Shaping a minibinder against a DUF4873 protein

The target is a DUF4873 domain-containing protein from the Streptomycetaceae, and the sequence used here may represent one domain of it. Its binding site spans a short helical stretch, neighboring strands and loops rich in aspartate.

Target sequence: MSATPRAPYDGPAVVLVGGQEIPVHARLMVTMCTRLGEEWGGEVTPEQDVDLNWLLHANDSASVRTDRGEAAILPQPDAVIDSEHQRIPVKGSGLPPF

Starting binder sequence: QRALIRRRRRLILRVIYDFVQDNIDLVLRLLLGGGGEAADAYREIRRRFRRRLRENGFSEDDFDFYFRPLMNFIPHWFRFYYQ

The two are predicted to dock like this:
């Protein structure tokens, strides 16, 4: 395994949810390194007038895609989201897509 | 129009979150229990959630529509906090 820390991602991405591709700004980072790998997460903010928080909670699964990869995400269940400024905290699964 | 829909969505997600927090033992029984225990938990969750929706001003016609999000939420909630 690489010993070099993974740099945070701050840039454009796409959330795939409910059969839709939603352009977002993503801020993703490694939150913890364990024996099982890297835990990662961050925030996504839709670039369209779409209720992304609802879409993430109302559907079985979602993923985030960057120019470096794609991975599953879960929205934070207890997040309080401003409907006009949706900064949605998420947790990733599997290999970080950054 | 969109504002009203989004407000209702925020309300139901709050109701769902609070419901799970208020019934953690029952939710864990659903997820981790044996077959009969989990089936009993499912029936009680369904009963309590129907009541909780009525208490928060949702009609009986909305029950099945909001029960699906609850059932999606429960495993996501567990994975988010316990994995």
């Amino acid at each position: 395994m690489s010993a070099t820390p993974r740099a945070p991602y701050d840039g454009p991405a796409v959330v795939l949810v409910g059969g839709q591709e939603i352009p977002v700004h993503a801020r993703l980072m490694v939150t913890m390194c364990t024996r099982l790998g890297e835990e990662w997460g961050g925030e996504v903010t839709p670039e369209q007038d779409v209720d992304l928080n609802w879409l993430l909670h109302a559907n079985d699964s979602a993923s985030v895609r960057t120019d470096r990869g794609e991975a599953a995400i879960l929205p934070q269940p207890d997040a309080v989201i401003d409907s006009e400024h949706q900064r949605i905290p998420v947790k990733g699964s599997g290999l970080p897509p950054f | 129009q969109r504002a009203l829909i989004r407000r209702r969505r925020r309300l139901i997600l709050r109701v769902i979150y609070d419901f799970v927090q208020d019934n953690i033992d029952l939710v864990l029984r659903l997820l981790l229990g044996g077959g009969g225990e989990a089936a009993d938990a499912y029936r009680e969750i369904r009963r309590r959630f129907r009541r909780r929706l009525r208490e928060n001003g949702f009609s009986e016609d909305d029950f099945d529509f909001y029960f699906r999000p609850l059932m999606n939420f429960i495993p996501h909630w567990f994975r988010f906090y316990y994995q």

The binder is an 83-residue minibinder. Its first helix faces the target's Asp49, Asp51, Trp54 and His57, while its third helix runs past Asp60 and Leu74. Both reach the target's Pro77 and Asp78. All structures and binding effects described here come from computation rather than measurement. Each trial is compared with the current lead, the best design so far, which at first is the starting binder.

Trial 1 makes the mutation R6V. The binder's Arg6 forms a salt bridge with the target's Asp49, hydrogen bonds to that residue's backbone and rests against Asp51. When R6V is modeled, the complex with the target is destabilized. Val6 only grazes the target's Asp51 and Ser83. A short, neutral side chain can supply neither the charge nor the hydrogen bond, which probably explains the loss.

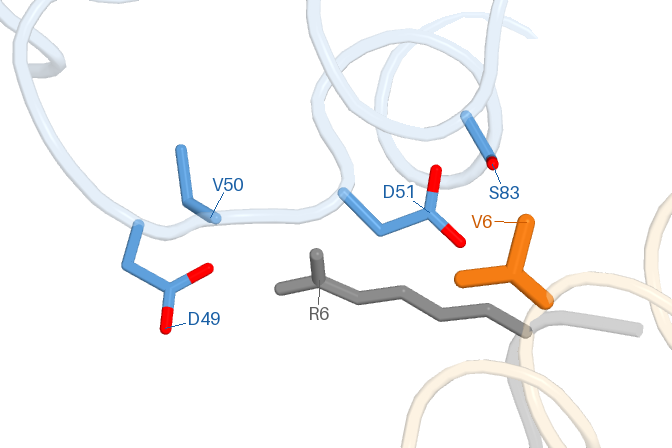
R6V near the target's Asp49, Asp51 and Ser83, with the old side chain in gray, the new one in orange and target residues in blue. The close-ups each come from a single predicted structure, whose polar contacts are dashed; the text counts only contacts that most of the models share.

Trial 2 combines R9Q and R79W. The binder's Arg9 pairs with the target's Asp51 and lies against Trp54, while Arg79, in the third helix, touches the target's Leu74. Following these mutations, the complex is predicted to be much less stable. The variant cannot be placed reliably on the target. Glutamine gives up a salt bridge and tryptophan adds bulk, and either could be responsible.

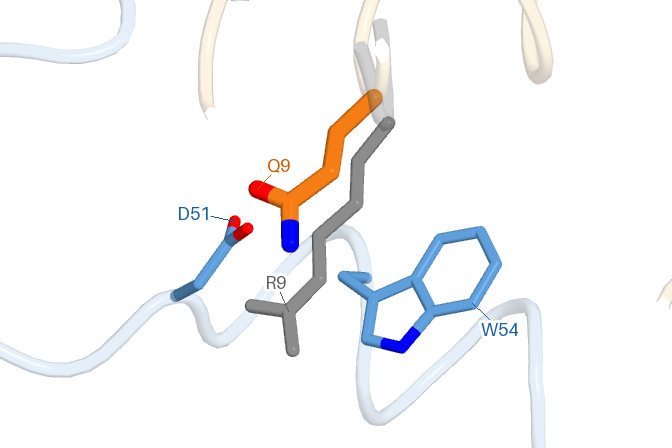
R9Q beside the target's Asp51 and Trp54, with the variant superimposed on the earlier design's pose.

Trial 3 introduces R2M and R6E, replacing both binder arginines that pair with the target's Asp49. Assuming the binder acquires these mutations, the complex is expected to be far less stable. No dependable binding arrangement emerges. Methionine removes one positive charge and glutamate reverses the other, so attraction to this acidic loop plausibly becomes repulsion.

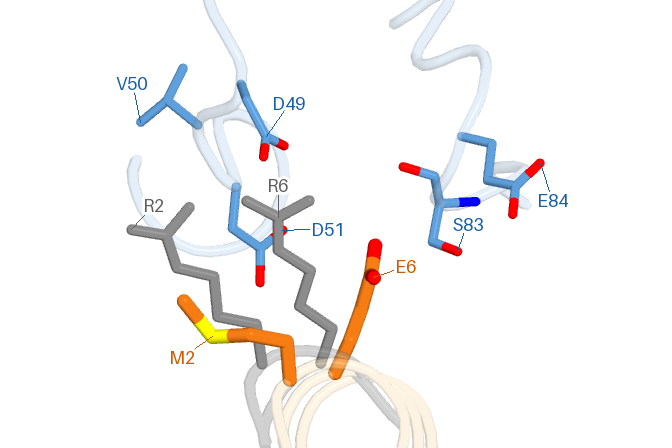
R6E and R2M near the target's Asp49, Asp51 and Glu84, with the variant overlaid on the earlier design's pose.

Trial 4 tests L13F. The binder's Leu13 sits against Trp54 and His57 on the target's helix. If L13F is introduced, the predicted verdict for binding is severe impairment. The binder's position becomes uncertain. Phenylalanine is hydrophobic like leucine, but its rigid ring may be too large for the space beside these target residues.

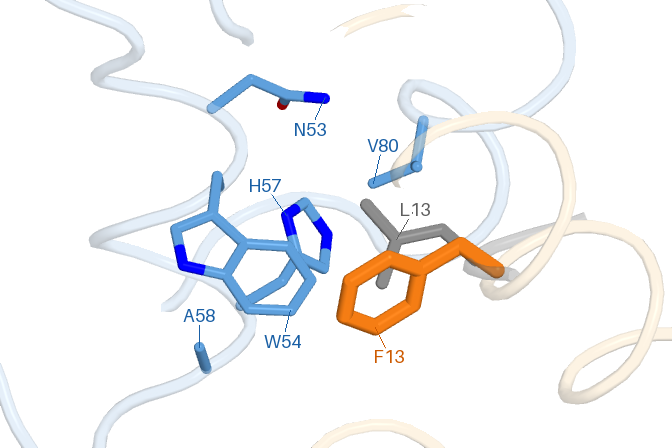
L13F among the target's Asn53, Trp54, His57 and Ala58.

Trial 5 pairs R79Q with Y81F. The binder's Arg79 contacts the target's Leu74, and Tyr81 lies on Pro77 while hydrogen bonding to Asp78. When the pair is modeled, the complex is strongly destabilized. There is no trustworthy structure from which to read new contacts. Phenylalanine lacks the hydroxyl that can bond to Asp78, although losing the arginine may matter as well.

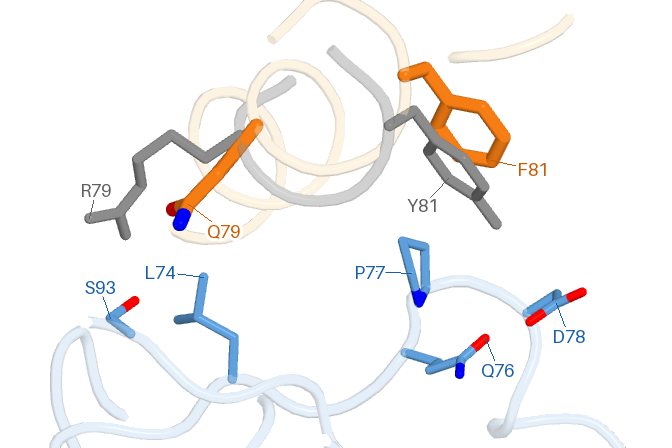
Y81F and R79Q with the target's Leu74, Pro77 and Asp78.

Trial 6 combines R9Y with Y81F. The original binder residues engage the target's Asp51 and Trp54 through Arg9, and Pro77 and Asp78 through Tyr81. Following these mutations, the computed complex is much less stable. Its geometry is again unresolved. Each mutation removes a partner for a target aspartate. Y81F is common to this trial and the previous one, which makes it suspect without isolating its effect.

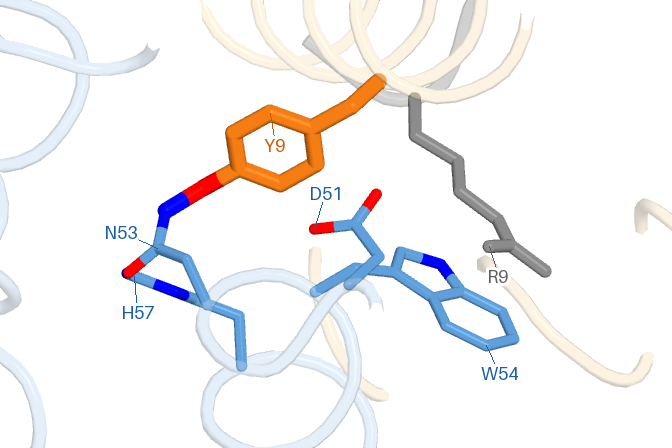
R9Y beside the target's Asp51, Trp54 and His57.

Trial 7 makes R2N and Y17W. The binder's Arg2 forms a salt bridge with the target's Asp49, and Tyr17 covers Pro77 and Asp78. Assuming the binder takes on both mutations, the complex is predicted to be far less stable. Asn2 makes no lasting contact, whereas Trp17 still meets Pro77 and Asp78, and the binder's Tyr66 gains a contact with the target's Trp54. The missing salt bridge is the visible cost, but the larger ring could also fit poorly.

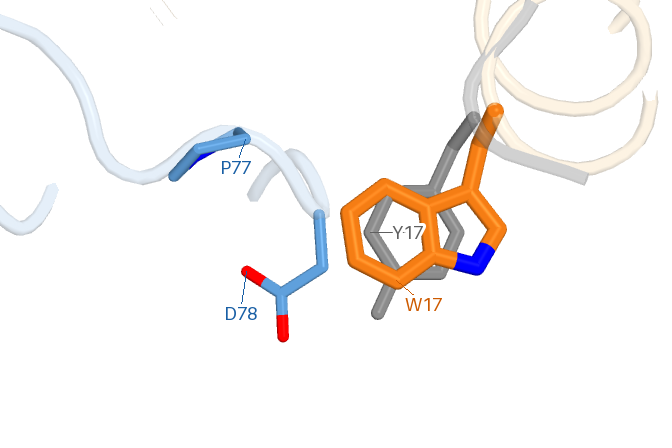
Y17W against the target's Pro77 and Asp78.

Trial 8 tests R10L. The binder's Arg10 only brushes the target's Ile81 and Ser83. If R10L is introduced, the expected result is a large impairment of binding. The variant finds no convincing position on the target. Such faint original contacts do not explain this, though the arginine might contribute longer-range attraction to the acidic surface.

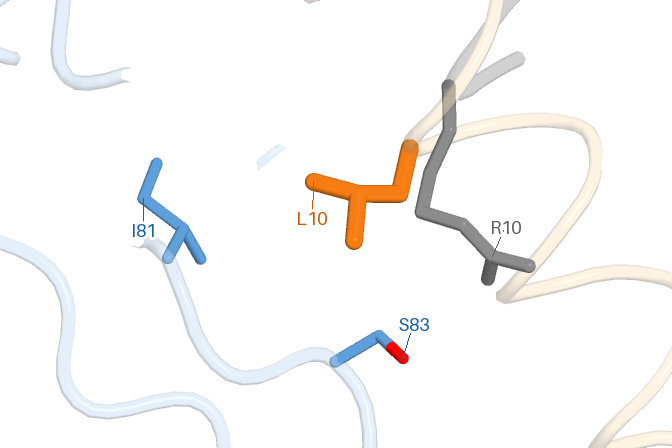
R10L near the target's Ile81 and Ser83.

Trial 9 introduces I12W. The binder's Ile12 rests on the target's Trp54. When I12W is modeled, the complex is greatly destabilized. No reliable arrangement is obtained. Two tryptophans can stack favorably given room and the proper angle, but here the larger side chain may crowd the helices apart.

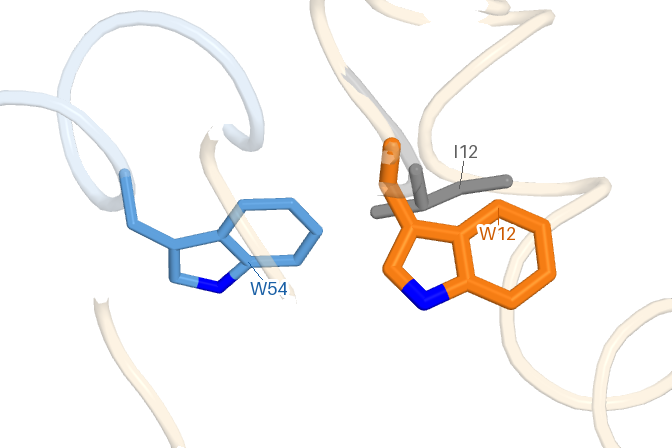
I12W next to the target's Trp54.

Trial 10 makes L13Y, again replacing the binder leucine that meets the target's Trp54 and His57. Following L13Y, the complex is predicted to be much less stable. As with phenylalanine, the binder cannot be positioned with confidence. The same result with and without a hydroxyl suggests that the ring's size or shape is the obstacle.

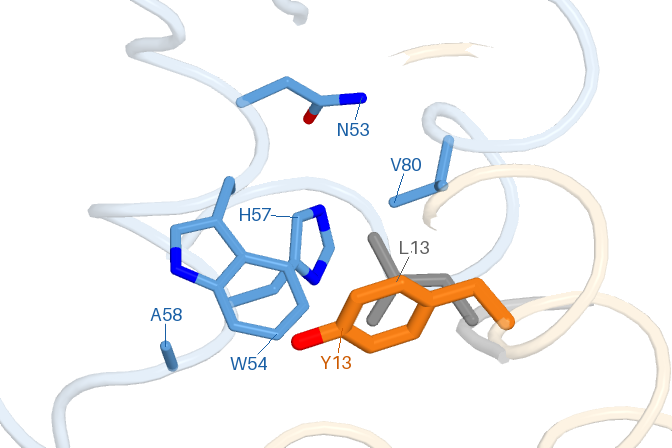
L13Y among the target's Asn53, Trp54, His57 and Ala58.

Trial 11 combines F65E and F80Y in the third helix. The binder's Phe65 has no persistent target contact. Phe80 lies against the target's Pro75, Gln76, Pro77 and Lys91, and makes a backbone hydrogen bond with Lys91. Assuming the binder acquires both mutations, the complex is expected to be more stable. Tyr80 preserves those interactions, reaches Leu74 and adds a hydrogen bond to Gln76, and the binder's Asn72 now touches the target's Ala58. Glu65 stays clear of the target. The added hydroxyl is an attractive explanation, but an indirect contribution from F65E cannot be excluded. Both mutations pass into the current lead.

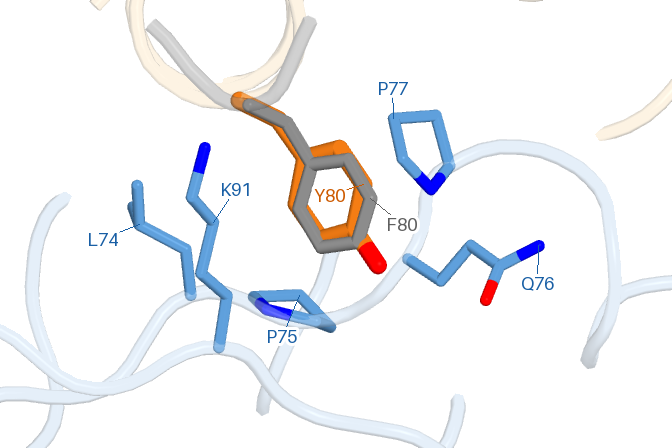
F80Y with the target's Leu74, Pro75, Gln76, Pro77 and Lys91.

Trial 12 introduces R9L and Y17T. The binder's Arg9 engages the target's Asp51 and Trp54, and Tyr17 lies over Pro77 and Asp78. If these mutations are introduced, the predicted verdict is a major impairment of binding. The variant has no well-defined placement. Leucine cannot form the salt bridge and threonine covers much less surface than tyrosine, so both parts of the contact may suffer.

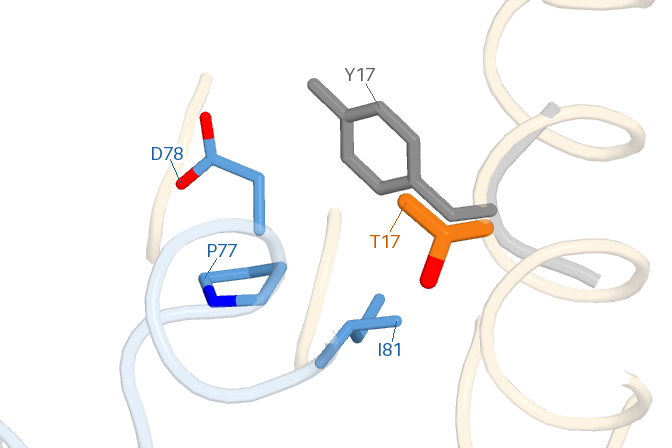
Y17T near the target's Pro77, Asp78 and Ile81, with the variant superimposed on the earlier design's pose.

Trial 13 pairs R9E with R79Q, replacing the binder arginines that meet the target's Asp51 and Trp54 in one case and Leu74 in the other. When the pair is modeled, the complex is sharply destabilized. Its arrangement remains uncertain. Glutamate would be expected to repel Asp51. Every replacement of Arg9 has accompanied a large predicted loss, consistent with a need for positive charge, but each came with a second mutation.

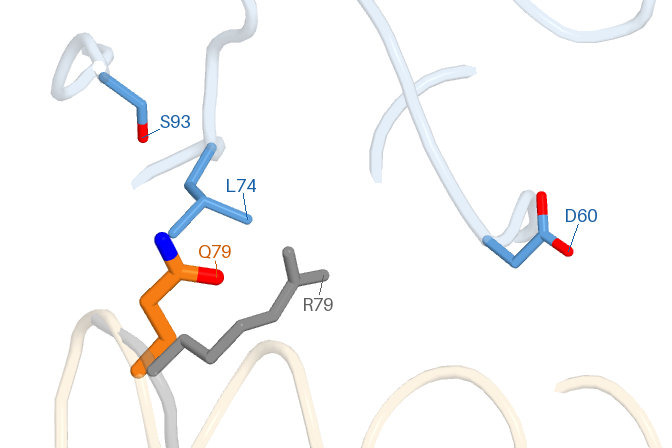
R79Q near the target's Asp60, Leu74 and Ser93, with the variant overlaid on the earlier design's pose.

Trial 14 tests Y80V. The binder's Tyr80 spans the target's Leu74 through Pro77 and Lys91, with hydrogen bonds to Gln76 and Lys91. Following Y80V, the computed complex is less stable. Val80 touches only Pro77, and the binder's Asn72 loses contact with the target's Ala58 and Asn59. Valine is probably too small to cover a surface that either phenylalanine or tyrosine can span, so Tyr80 stays.

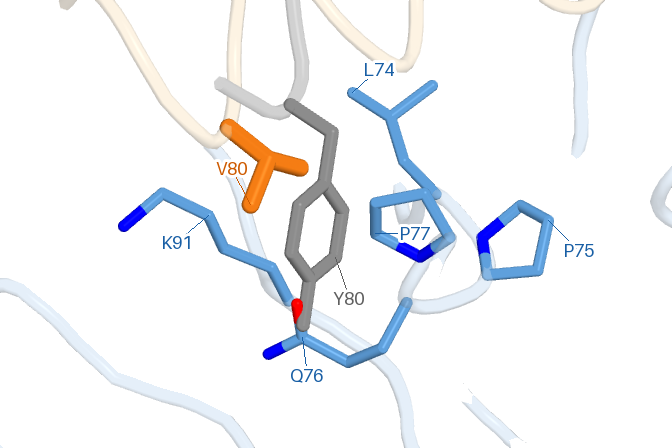
Y80V with the target's Leu74, Pro75, Gln76, Pro77 and Lys91.

Trial 15 makes R14E. The binder's Arg14 has only a glancing contact with the target's Ile81. Assuming the binder acquires R14E, the complex is predicted to be about as stable as before. Glu14 makes no consistent target contact, and the binder's Asn72 again leaves the target's Ala58 and Asn59. This peripheral position appears to tolerate charge reversal, and those Asn72 contacts seem to carry little weight. The current lead keeps Arg14.

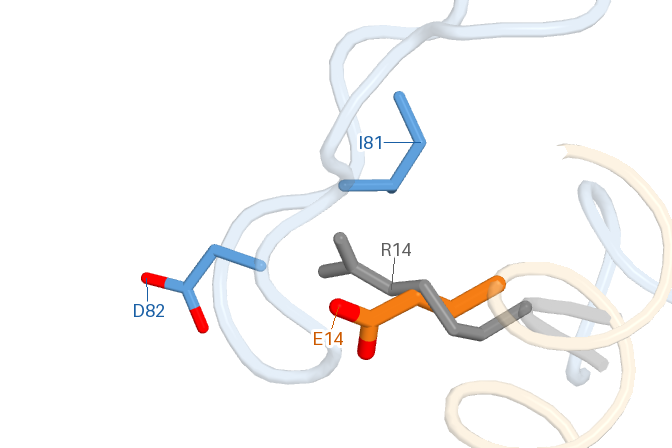
R14E near the target's Ile81 and Asp82.

Trial 16 introduces H76N. The binder's His76 hydrogen bonds to the backbone of the target's Asn59 and Asp60, and presses against Asp60 and Leu74. If H76N is introduced, the predicted verdict for binding is a large improvement. Asn76 retains the bond to Asn59 and the contact with Leu74, but no longer engages Asp60. The shorter list of contacts does not itself explain the gain, although a compact amide may fit against this loop with less strain than a ring. H76N joins the current lead.

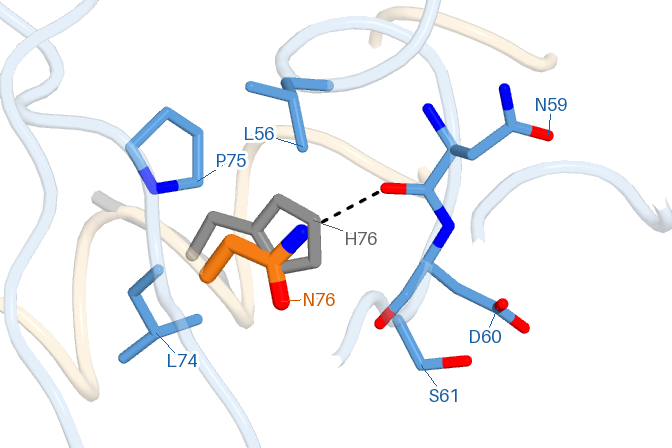
H76N among the target's Asn59, Asp60, Ser61 and Leu74.

Trial 17 tests P69V. The binder's Pro69, in the third helix, touches the target's Trp54 and Ala58. When P69V is modeled, the stability of the complex is essentially unaffected. Val69 meets the same residues, suggesting that either small nonpolar side chain can serve. The current lead retains proline.

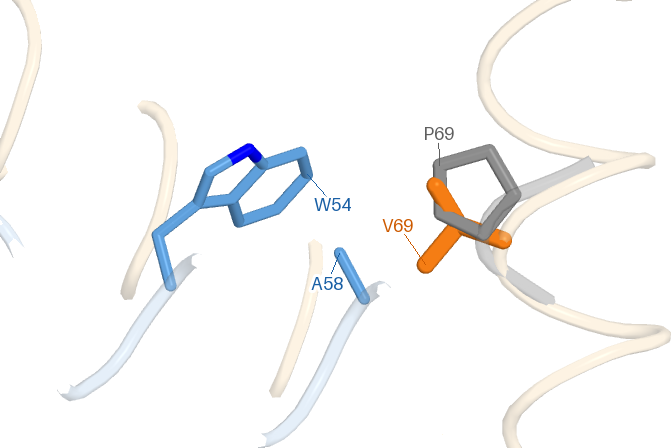
P69V beside the target's Trp54 and Ala58.

The best design overall is the one from trial 16, carrying F65E, H76N and F80Y. It is predicted to bind far better than the starting binder, and its interface is modeled with confidence.

Final binder sequence: QRALIRRRRRLILRVIYDFVQDNIDLVLRLLLGGGGEAADAYREIRRRFRRRLRENGFSEDDFDEYFRPLMNFIPNWFRYYYQ

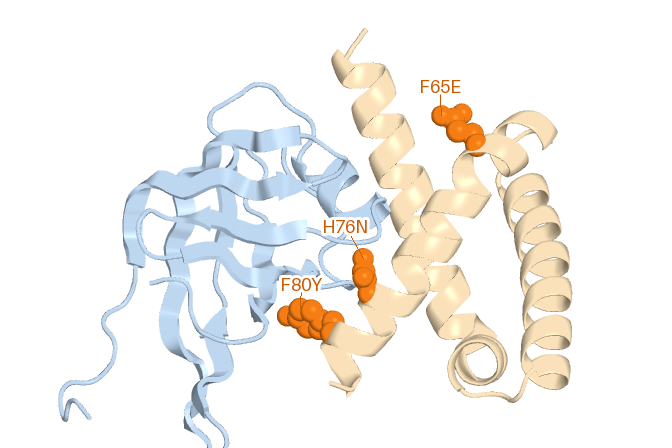
The whole final complex, with the target in pale blue, the binder in pale orange and side chains that differ from the start as orange spheres.

Against this target, the predictions favor a first helix that presents positive charge to Asp49 and Asp51 through the binder's Arg2, Arg6 and Arg9. The case is most direct for Arg6, since the others were changed only in pairs. Arg10 is also favored despite its faint contact, whereas position 14 tolerates glutamate. Around the target's Trp54, the models prefer aliphatic side chains of moderate size: Ile12, Leu13 and either proline or valine at binder position 69.

In the third helix, the predictions favor a compact asparagine at position 76, bonding to the backbone of the target's Asn59, and a large aromatic residue at position 80, with tyrosine able to bond to Gln76. The binder's Tyr17 and Tyr81 cover the target's Pro77 and Asp78, and these, like Arg79, are best retained on the less certain evidence of paired mutations. The changes the predictions disfavor are removing or reversing charge opposite the acidic loop, placing aromatic rings at binder positions 12 and 13, and shrinking the side chain at position 80.